# Nanobody substitutions at a helical site on a bacterial dioxygenase

The target is a bacterial protein of the phytanoyl-CoA dioxygenase family. The site combines a helical face, bearing both hydrophobic and charged side chains, with neighbouring loops rich in acidic residues.

Target sequence: MTAGNEDKLRLLKAEYDRDGFVVVRGFLSDAEVRELRIRALPLADRMTSQDHGAGKYKNVIKSLHHYDGYLDAQLKSGKHVQFLEQLLGGEVAGLSVAWFGRPEGDLQGIGPHIDALGREGDSKGGVTIWFALDPVNIKNGCLQYLSGSHREEYANVMPIPNIDQESTDVIAAELEPGDAVVHSARTVHWSGGNHSDEPRDAVSFFYSCPSDSAERQASGFH

Starting nanobody sequence: QLQLQESGPGLVKPSETLSLTCTVSGGSVSSRESYWGWIRQPPGKGLEWIGHIYFNGITGYNPSLENRVTISVDTSKNQFSLKLSSVTAADTAVYYCARGDLLSRPGRDNYFQYRGQGTLVTVSS

Predicted starting complex, target first:
Amino acid sequence: MTAGNEDKLRLLKAEYDRDGFVVVRGFLSDAEVRELRIRALPLADRMTSQDHGAGKYKNVIKSLHHYDGYLDAQLKSGKHVQFLEQLLGGEVAGLSVAWFGRPEGDLQGIGPHIDALGREGDSKGGVTIWFALDPVNIKNGCLQYLSGSHREEYANVMPIPNIDQESTDVIAAELEPGDAVVHSARTVHWSGGNHSDEPRDAVSFFYSCPSDSAERQASGFH
Amino acid sequence: QLQLQESGPGLVKPSETLSLTCTVSGGSVSSRESYWGWIRQPPGKGLEWIGHIYFNGITGYNPSLENRVTISVDTSKNQFSLKLSSVTAADTAVYYCARGDLLSRPGRDNYFQYRGQGTLVTVSS
Repeated sequence: MTAGNEDKLRLLKAEYDRDGFVVVRGFLSDAEVRELRIRALPLADRMTSQDHGAGKYKNVIKSLHHYDGYLDAQLKSGKHVQFLEQLLGGEVAGLSVAWFGRPEGDLQGIGPHIDALGREGDSKGGVTIWFALDPVNIKNGCLQYLSGSHREEYANVMPIPNIDQESTDVIAAELEPGDAVVHSARTVHWSGGNHSDEPRDAVSFFYSCPSDSAERQASGFH
Repeated sequence: QLQLQESGPGLVKPSETLSLTCTVSGGSVSSRESYWGWIRQPPGKGLEWIGHIYFNGITGYNPSLENRVTISVDTSKNQFSLKLSSVTAADTAVYYCARGDLLSRPGRDNYFQYRGQGTLVTVSS
């Protein structure tokens, strides 16, 4: 890693620790975006069709790694795995590959929530890396985050009540194809519907990871 | 230049299987960036999606037909096919084979960007 890359990683880590999420521009090449779409979209299309009456796609299709060797390999050893381990300072273990489709005309969003990882008392943390396959913005349902929320405890319900979605602490993660956003399982986030005339697709990878770094920072250990 | 040519019997008896083949030229049925499918237009009605198949063999079928429909690919002949079993007079239609572009993302209104000329299949005693 060059000195410039070490500085970039240090800044990304600082943002992640402060905000509970971080955007990484240009993470995937155009060819890598194409490969993710080629591998995931047929599976998502089949699984949505098999759900009878759910329309053309399900909004979210989880556990794709069980159905495609490339996606399973990416979950275990894709280049983002090493990046996550550098960002978090510890090993990560792959849990799921998911398709996050938002077809044109799908106006239903996903309300404020956290990504629960386990039962009460679980010492492991969680992290998601979410890759845009299309341009993603407010109009078509980008992820929005309550910055710093990973330091507070929230009920594992959907939606979490009393989240001020108009707070000045809200950040919209608008992305170009191949950009990523990485977020802690503890960070409150949501997404709106797709009010554009084109579909908006993304693929995410979910990991367990070492817990407590946000809690230690938030608590101000003496 | 991509060409799609439907072939098969124009007359099928009730309760039998409708069987059509689409011959592809100017492109490959194995293209990782394409999916191949069938649509039909019954007399006086709009277009109806029947189903499609991706390069890796994954299929999607219209739920109203899925128990009767099979779509398959023959890569050695650069063809794909439709079998629709247990036909009735309601299955009389013009049938089109078609290609969609996976990179343009399949949506409800833009399923297929390219179609053959179509072939009339009549279901009659």

All structures and binding outcomes here come from computational prediction, not measurement. Numbering is sequential along each chain and follows no antibody scheme.

Initially, the binder's three recognition loops, CDR1 to CDR3, meet the target's helical stretch from Arg34 to Arg46, and CDR3 also reaches target Asp201. Each trial modifies the working design, meaning the best variant so far.

## CDR3 and the loops facing the helix

Trial 1 makes the substitution P106R in CDR3, where binder Pro106 has no consistent target contact. When it is introduced, the predicted complex is about as tight as before, and the working design is unchanged. The variant cannot be placed reliably on the target, so contacts offer no explanation.

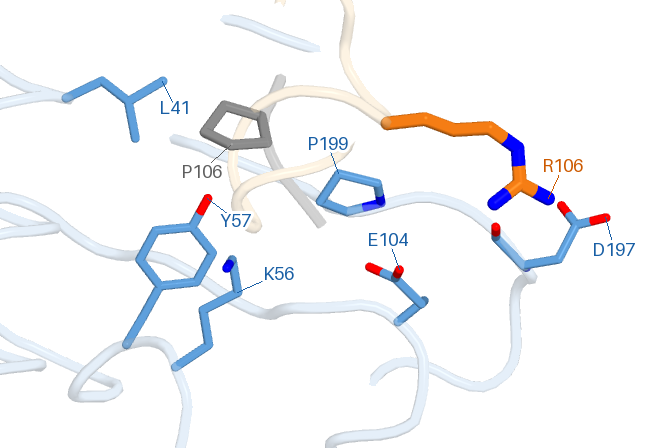
P106R, laid onto the earlier design's pose near target Glu104, Asp197 and Pro199, with the old side chain gray, the new one orange and target residues blue. Only one of the repeated predictions is pictured each time, with dashes for its possible hydrogen bonds; some don't hold up in repeat predictions, and the text doesn't count them.

Trial 2 tests R32T in CDR1. Binder Arg32 forms a salt bridge with target Glu35 and rests against Ile38, although it lies near the like charge of Arg39. With R32T installed, the nanobody is expected to be an inferior binder, so Arg32 stays. The new binding geometry is uncertain, but threonine is short and neutral and presumably forfeits the salt bridge.

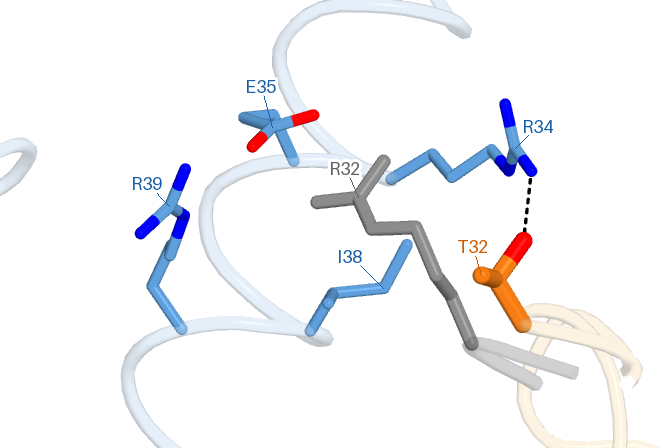
R32T beside target Arg34, Glu35, Ile38 and Arg39.

Trial 3 introduces N56S in CDR2, where binder Asn56 only grazes target Pro42. Per the model, N56S probably impairs recognition of the target, and it is dropped. No dependable pose emerges, and the slight original contact does not explain the loss.

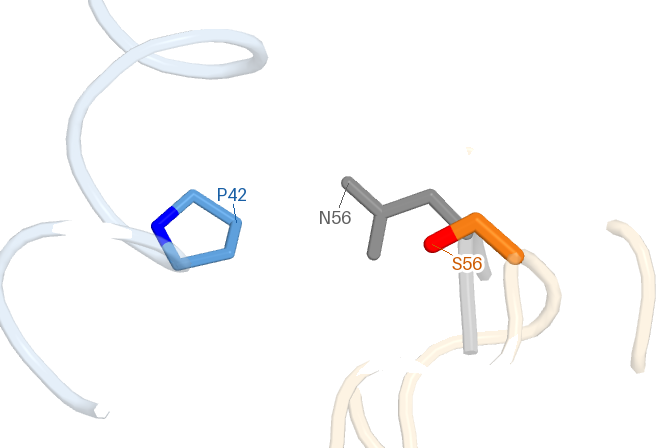
N56S, laid onto the earlier design's pose beside target Pro42.

Trial 4 makes D109G in CDR3, where binder Asp109 has no stable partner on the target. When D109G is introduced, the modelled complex is far tighter, and the variant becomes the working design. Gly109 lightly touches target Asp45, and the binder shifts. Binder Leu103 now meets target Ile38, while binder Arg105 leaves the like charge of target Arg37 and trades its salt bridge with Asp201 for one with Asp134. Removing a carboxylate near target Asp45 may relieve repulsion, and glycine's flexibility may also let the loop settle more favorably.

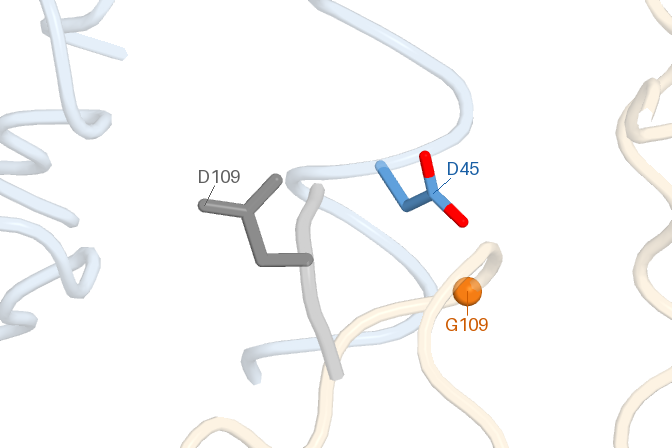
D109G beside target Asp45, with the old binder laid onto the new pose.

## The CDR2 aromatics and the acidic target loops

Trial 5 tests F55N, replacing a binder phenylalanine that lies against target Ile38. With F55N installed, the nanobody is predicted to bind less well, and Phe55 is kept. Asn55 makes no lasting contact, and the pose moves. Binder Arg108 gains a backbone hydrogen bond to target Glu104, but binder Leu103 and Arg105 lose target Ile38 and Asp134, respectively. The cost may reflect this wider rearrangement more than the missing ring contact itself.

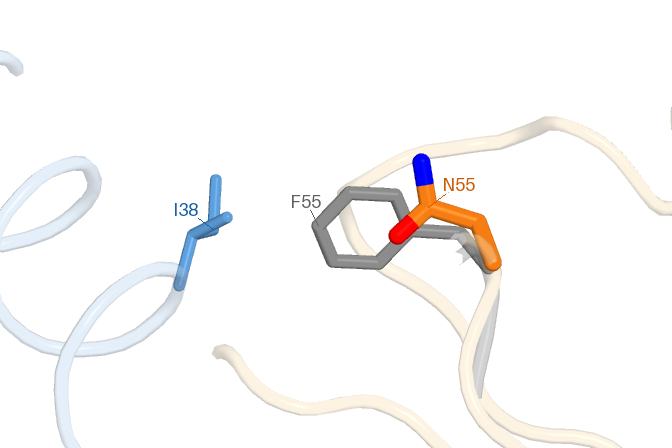
F55N beside target Ile38.

Trial 6 introduces R105W in CDR3. Binder Arg105 forms salt bridges with target Asp134 and Glu198, lies against Pro135 and hydrogen-bonds to the backbone of Pro199. Per the model, R105W probably impairs recognition severely, so the arginine remains. The variant has no trustworthy pose. A bulky, neutral indole is unlikely to replace a flexible, positive side chain between two carboxylates.

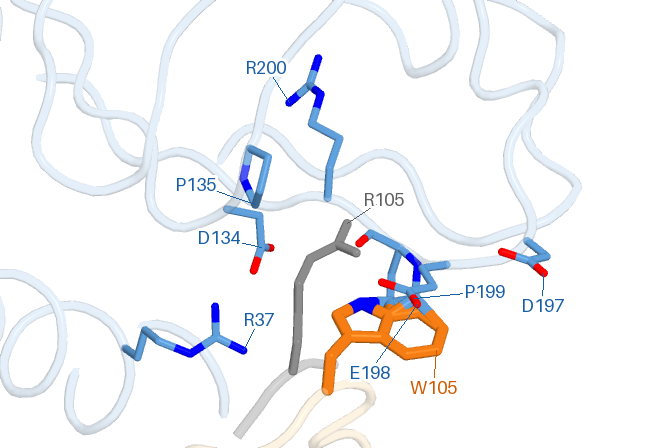
R105W among target residues including Asp134, Pro135, Glu198 and Pro199.

Trial 7 makes Y54W in CDR2, where binder Tyr54 sits against target Pro42 and Asp45 and hydrogen-bonds to the latter. When Y54W is introduced, the computed complex is far weaker, and Tyr54 is retained. Trp54 preserves those contacts and adds target Leu41, while binder Glu33 regains a salt bridge with target Arg34. However, binder Leu102 loses its backbone hydrogen bond to target Arg37 and its contact with Pro42, and binder Leu103 leaves target Ile38. The larger ring plausibly crowds CDR3 out of its preferred position.

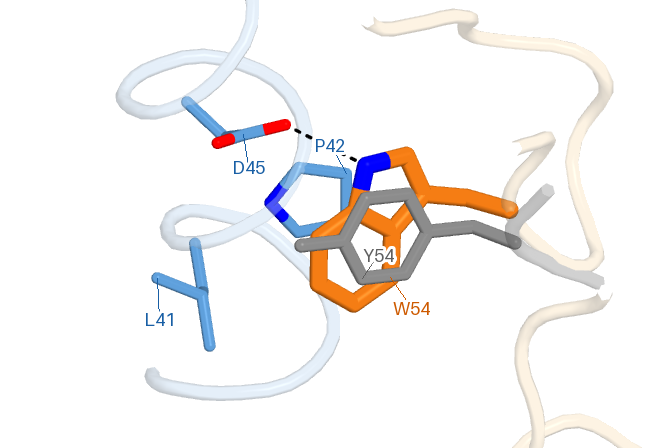
Y54W beside target Leu41, Pro42 and Asp45.

## CDR2 opposite target Asp45 and Arg46

Trial 8 tests G60V, at a binder glycine with no persistent target contact. With G60V installed, the nanobody is expected to be a far superior binder, and valine joins Gly109 in the working design. Val60 nestles against target Asp45 and Arg46. Elsewhere, binder Glu33 pairs with target Arg34, binder Leu103 moves from target Ile38 to Arg37, and binder Pro106 loses a contact with target Pro199. Valine probably fills space that glycine leaves empty, since even charged residues offer carbon atoms for packing.

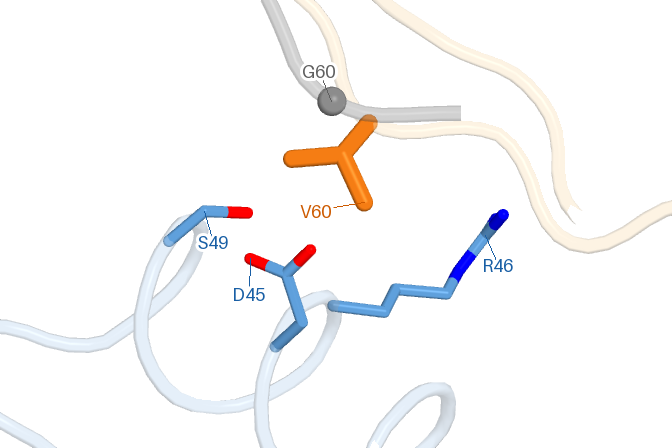
G60V beside target Asp45, Arg46 and Ser49.

Trial 9 introduces T59E, where binder Thr59 makes a backbone hydrogen bond to target Arg46. Per the model, T59E probably leaves recognition intact, and the working design keeps threonine. Glu59 only brushes target Arg46, and the salt bridges from binder Glu33 to target Arg34 and from binder Arg108 to target Asp201 disappear. A nearby opposite charge thus does not guarantee an ion pair. The contacts leave unexplained why these losses cost so little.

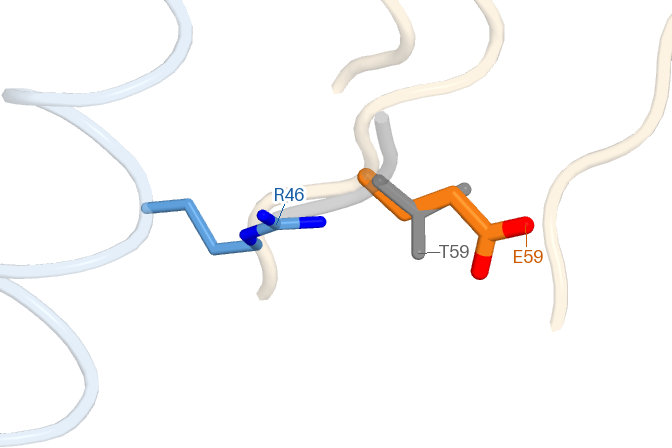
T59E beside target Arg46.

## The helical face and the loop around target Pro199

Trial 10 combines two substitutions, F55Y/P106R. Beforehand, binder Phe55 rests on target Ile38 and binder Pro106 has no regular contact. When the pair is introduced, the predicted complex is tighter, and both enter the working design. Tyr55 still lies against target Ile38 and adds a hydrogen bond to its backbone. Arg106 forms a salt bridge with target Glu104, hydrogen-bonds to the backbone of Asp197 and lies along Glu198 and Pro199.

Binder Ser104 also gains a backbone hydrogen bond to target Arg37, binder Leu103 returns from target Arg37 to Ile38, and binder Glu33 releases target Arg34. The added polar contacts may account for the gain, but neither substitution can be credited separately. P106R alone is neutral in trial 1, on a different background.

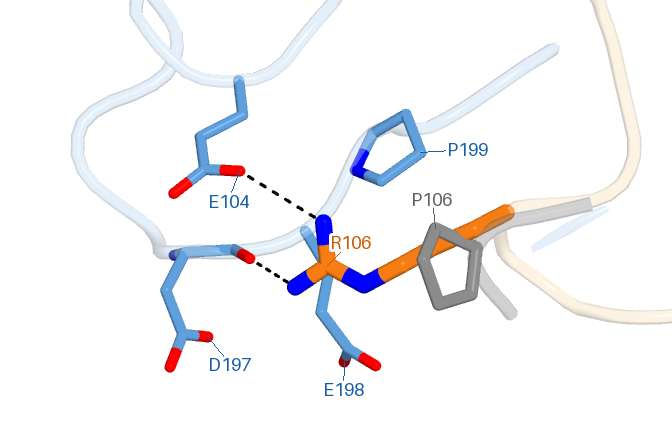
P106R beside target Glu104, Asp197, Glu198 and Pro199.

Trial 11 makes V60I, enlarging the binder valine that contacts target Asp45 and Arg46. With V60I installed, the nanobody is predicted to be an equivalent binder, so Val60 stays. Ile60 touches the same residues, suggesting that valine already supplies the useful packing.

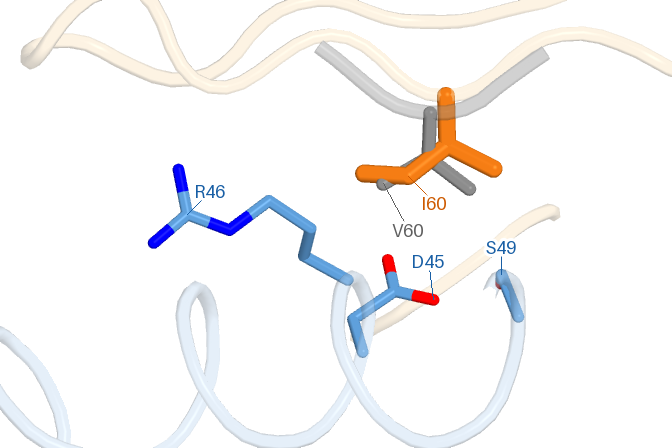
V60I beside target Asp45, Arg46 and Ser49.

Trial 12 tests Y55E, removing the binder tyrosine that rests on target Ile38 and bonds to its backbone. Per the model, recognition probably remains much the same, and Tyr55 is kept. Glu55 has no sustained target contact, yet the remaining interface holds, unlike with F55N in trial 5. The substitutions adopted since then may make the ring dispensable, although asparagine and glutamate are not compared on one background.

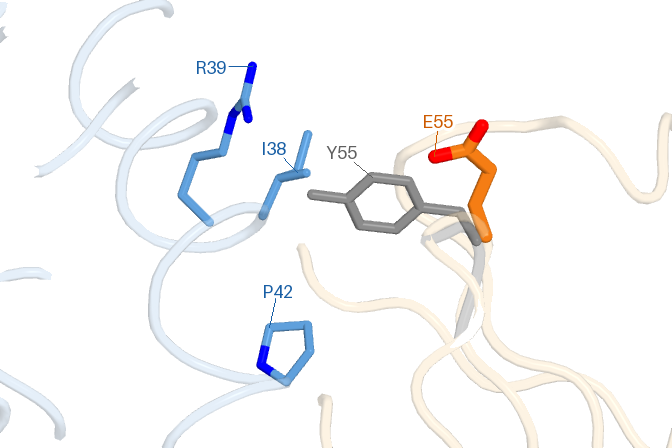
Y55E beside target Ile38, Arg39 and Pro42.

Trial 13 introduces R106N, where binder Arg106 engages target Glu104 and Asp197 through Pro199. When this substitution is made, the modelled complex is essentially no different in strength, and arginine is retained. Asn106 keeps only the contact with target Pro199, against which binder Arg105 now also packs. The salt bridge to target Glu104 therefore appears to contribute little net benefit.

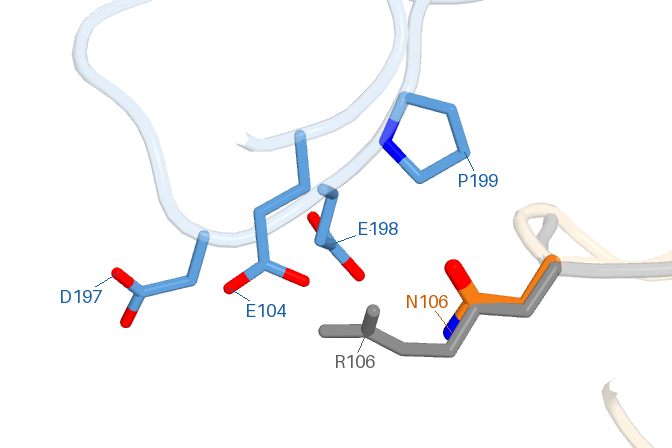
R106N beside target Glu104, Asp197, Glu198 and Pro199.

Trial 14 makes R106Q, replacing the same arginine and its links to those target loops. With R106Q installed, the nanobody is expected to bind about equally well, and the working design stands. Gln106 likewise touches only target Pro199, supporting the inference that this position needs no positive charge.

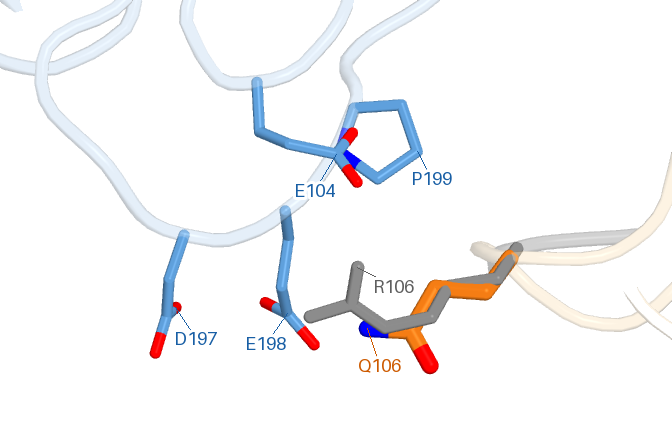
R106Q beside target Glu104, Asp197, Glu198 and Pro199.

## The complete interface

The best design overall is that of trial 10, carrying F55Y/G60V/P106R/D109G. It is predicted to bind far better than the starting nanobody, and its interface is modelled with confidence.

Final sequence: QLQLQESGPGLVKPSETLSLTCTVSGGSVSSRESYWGWIRQPPGKGLEWIGHIYYNGITVYNPSLENRVTISVDTSKNQFSLKLSSVTAADTAVYYCARGDLLSRRGRGNYFQYRGQGTLVTVSS

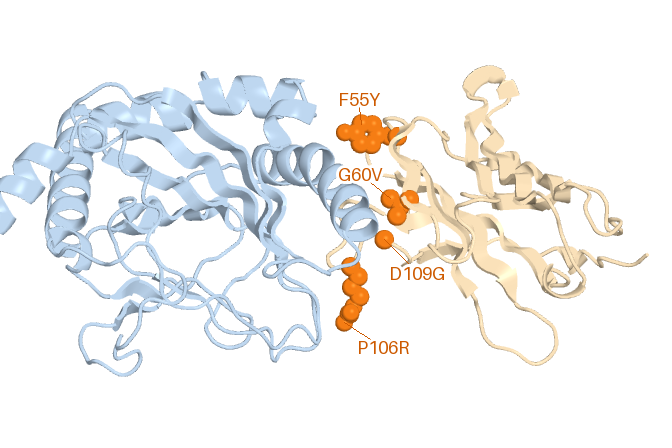
The whole final complex, with the target pale blue, the binder pale orange and side chains that differ from the start as orange spheres.

The predictions favor a binder that fits closely along the helix and places positive charge at selected acidic residues. Binder Arg105 pairs with target Asp134 and Glu198, and binder Arg32 with target Glu35. Around target Asp45, the preferred binder residues are tyrosine at 54, valine or isoleucine at 60, and glycine at 109, whose backbone hydrogen-bonds to that aspartate in the final model. Binder Ile58, Leu102 and Leu103 add hydrophobic packing on the helix, although no trial varies them.

Binder positions 55 and 106 tolerate the replacements tried singly in the final design, despite their contacts. The predictions disfavor tryptophan at 54 or 105, threonine at 32, serine at 56, glycine at 60, aspartate at 109 and, at least on the earlier background, asparagine at 55.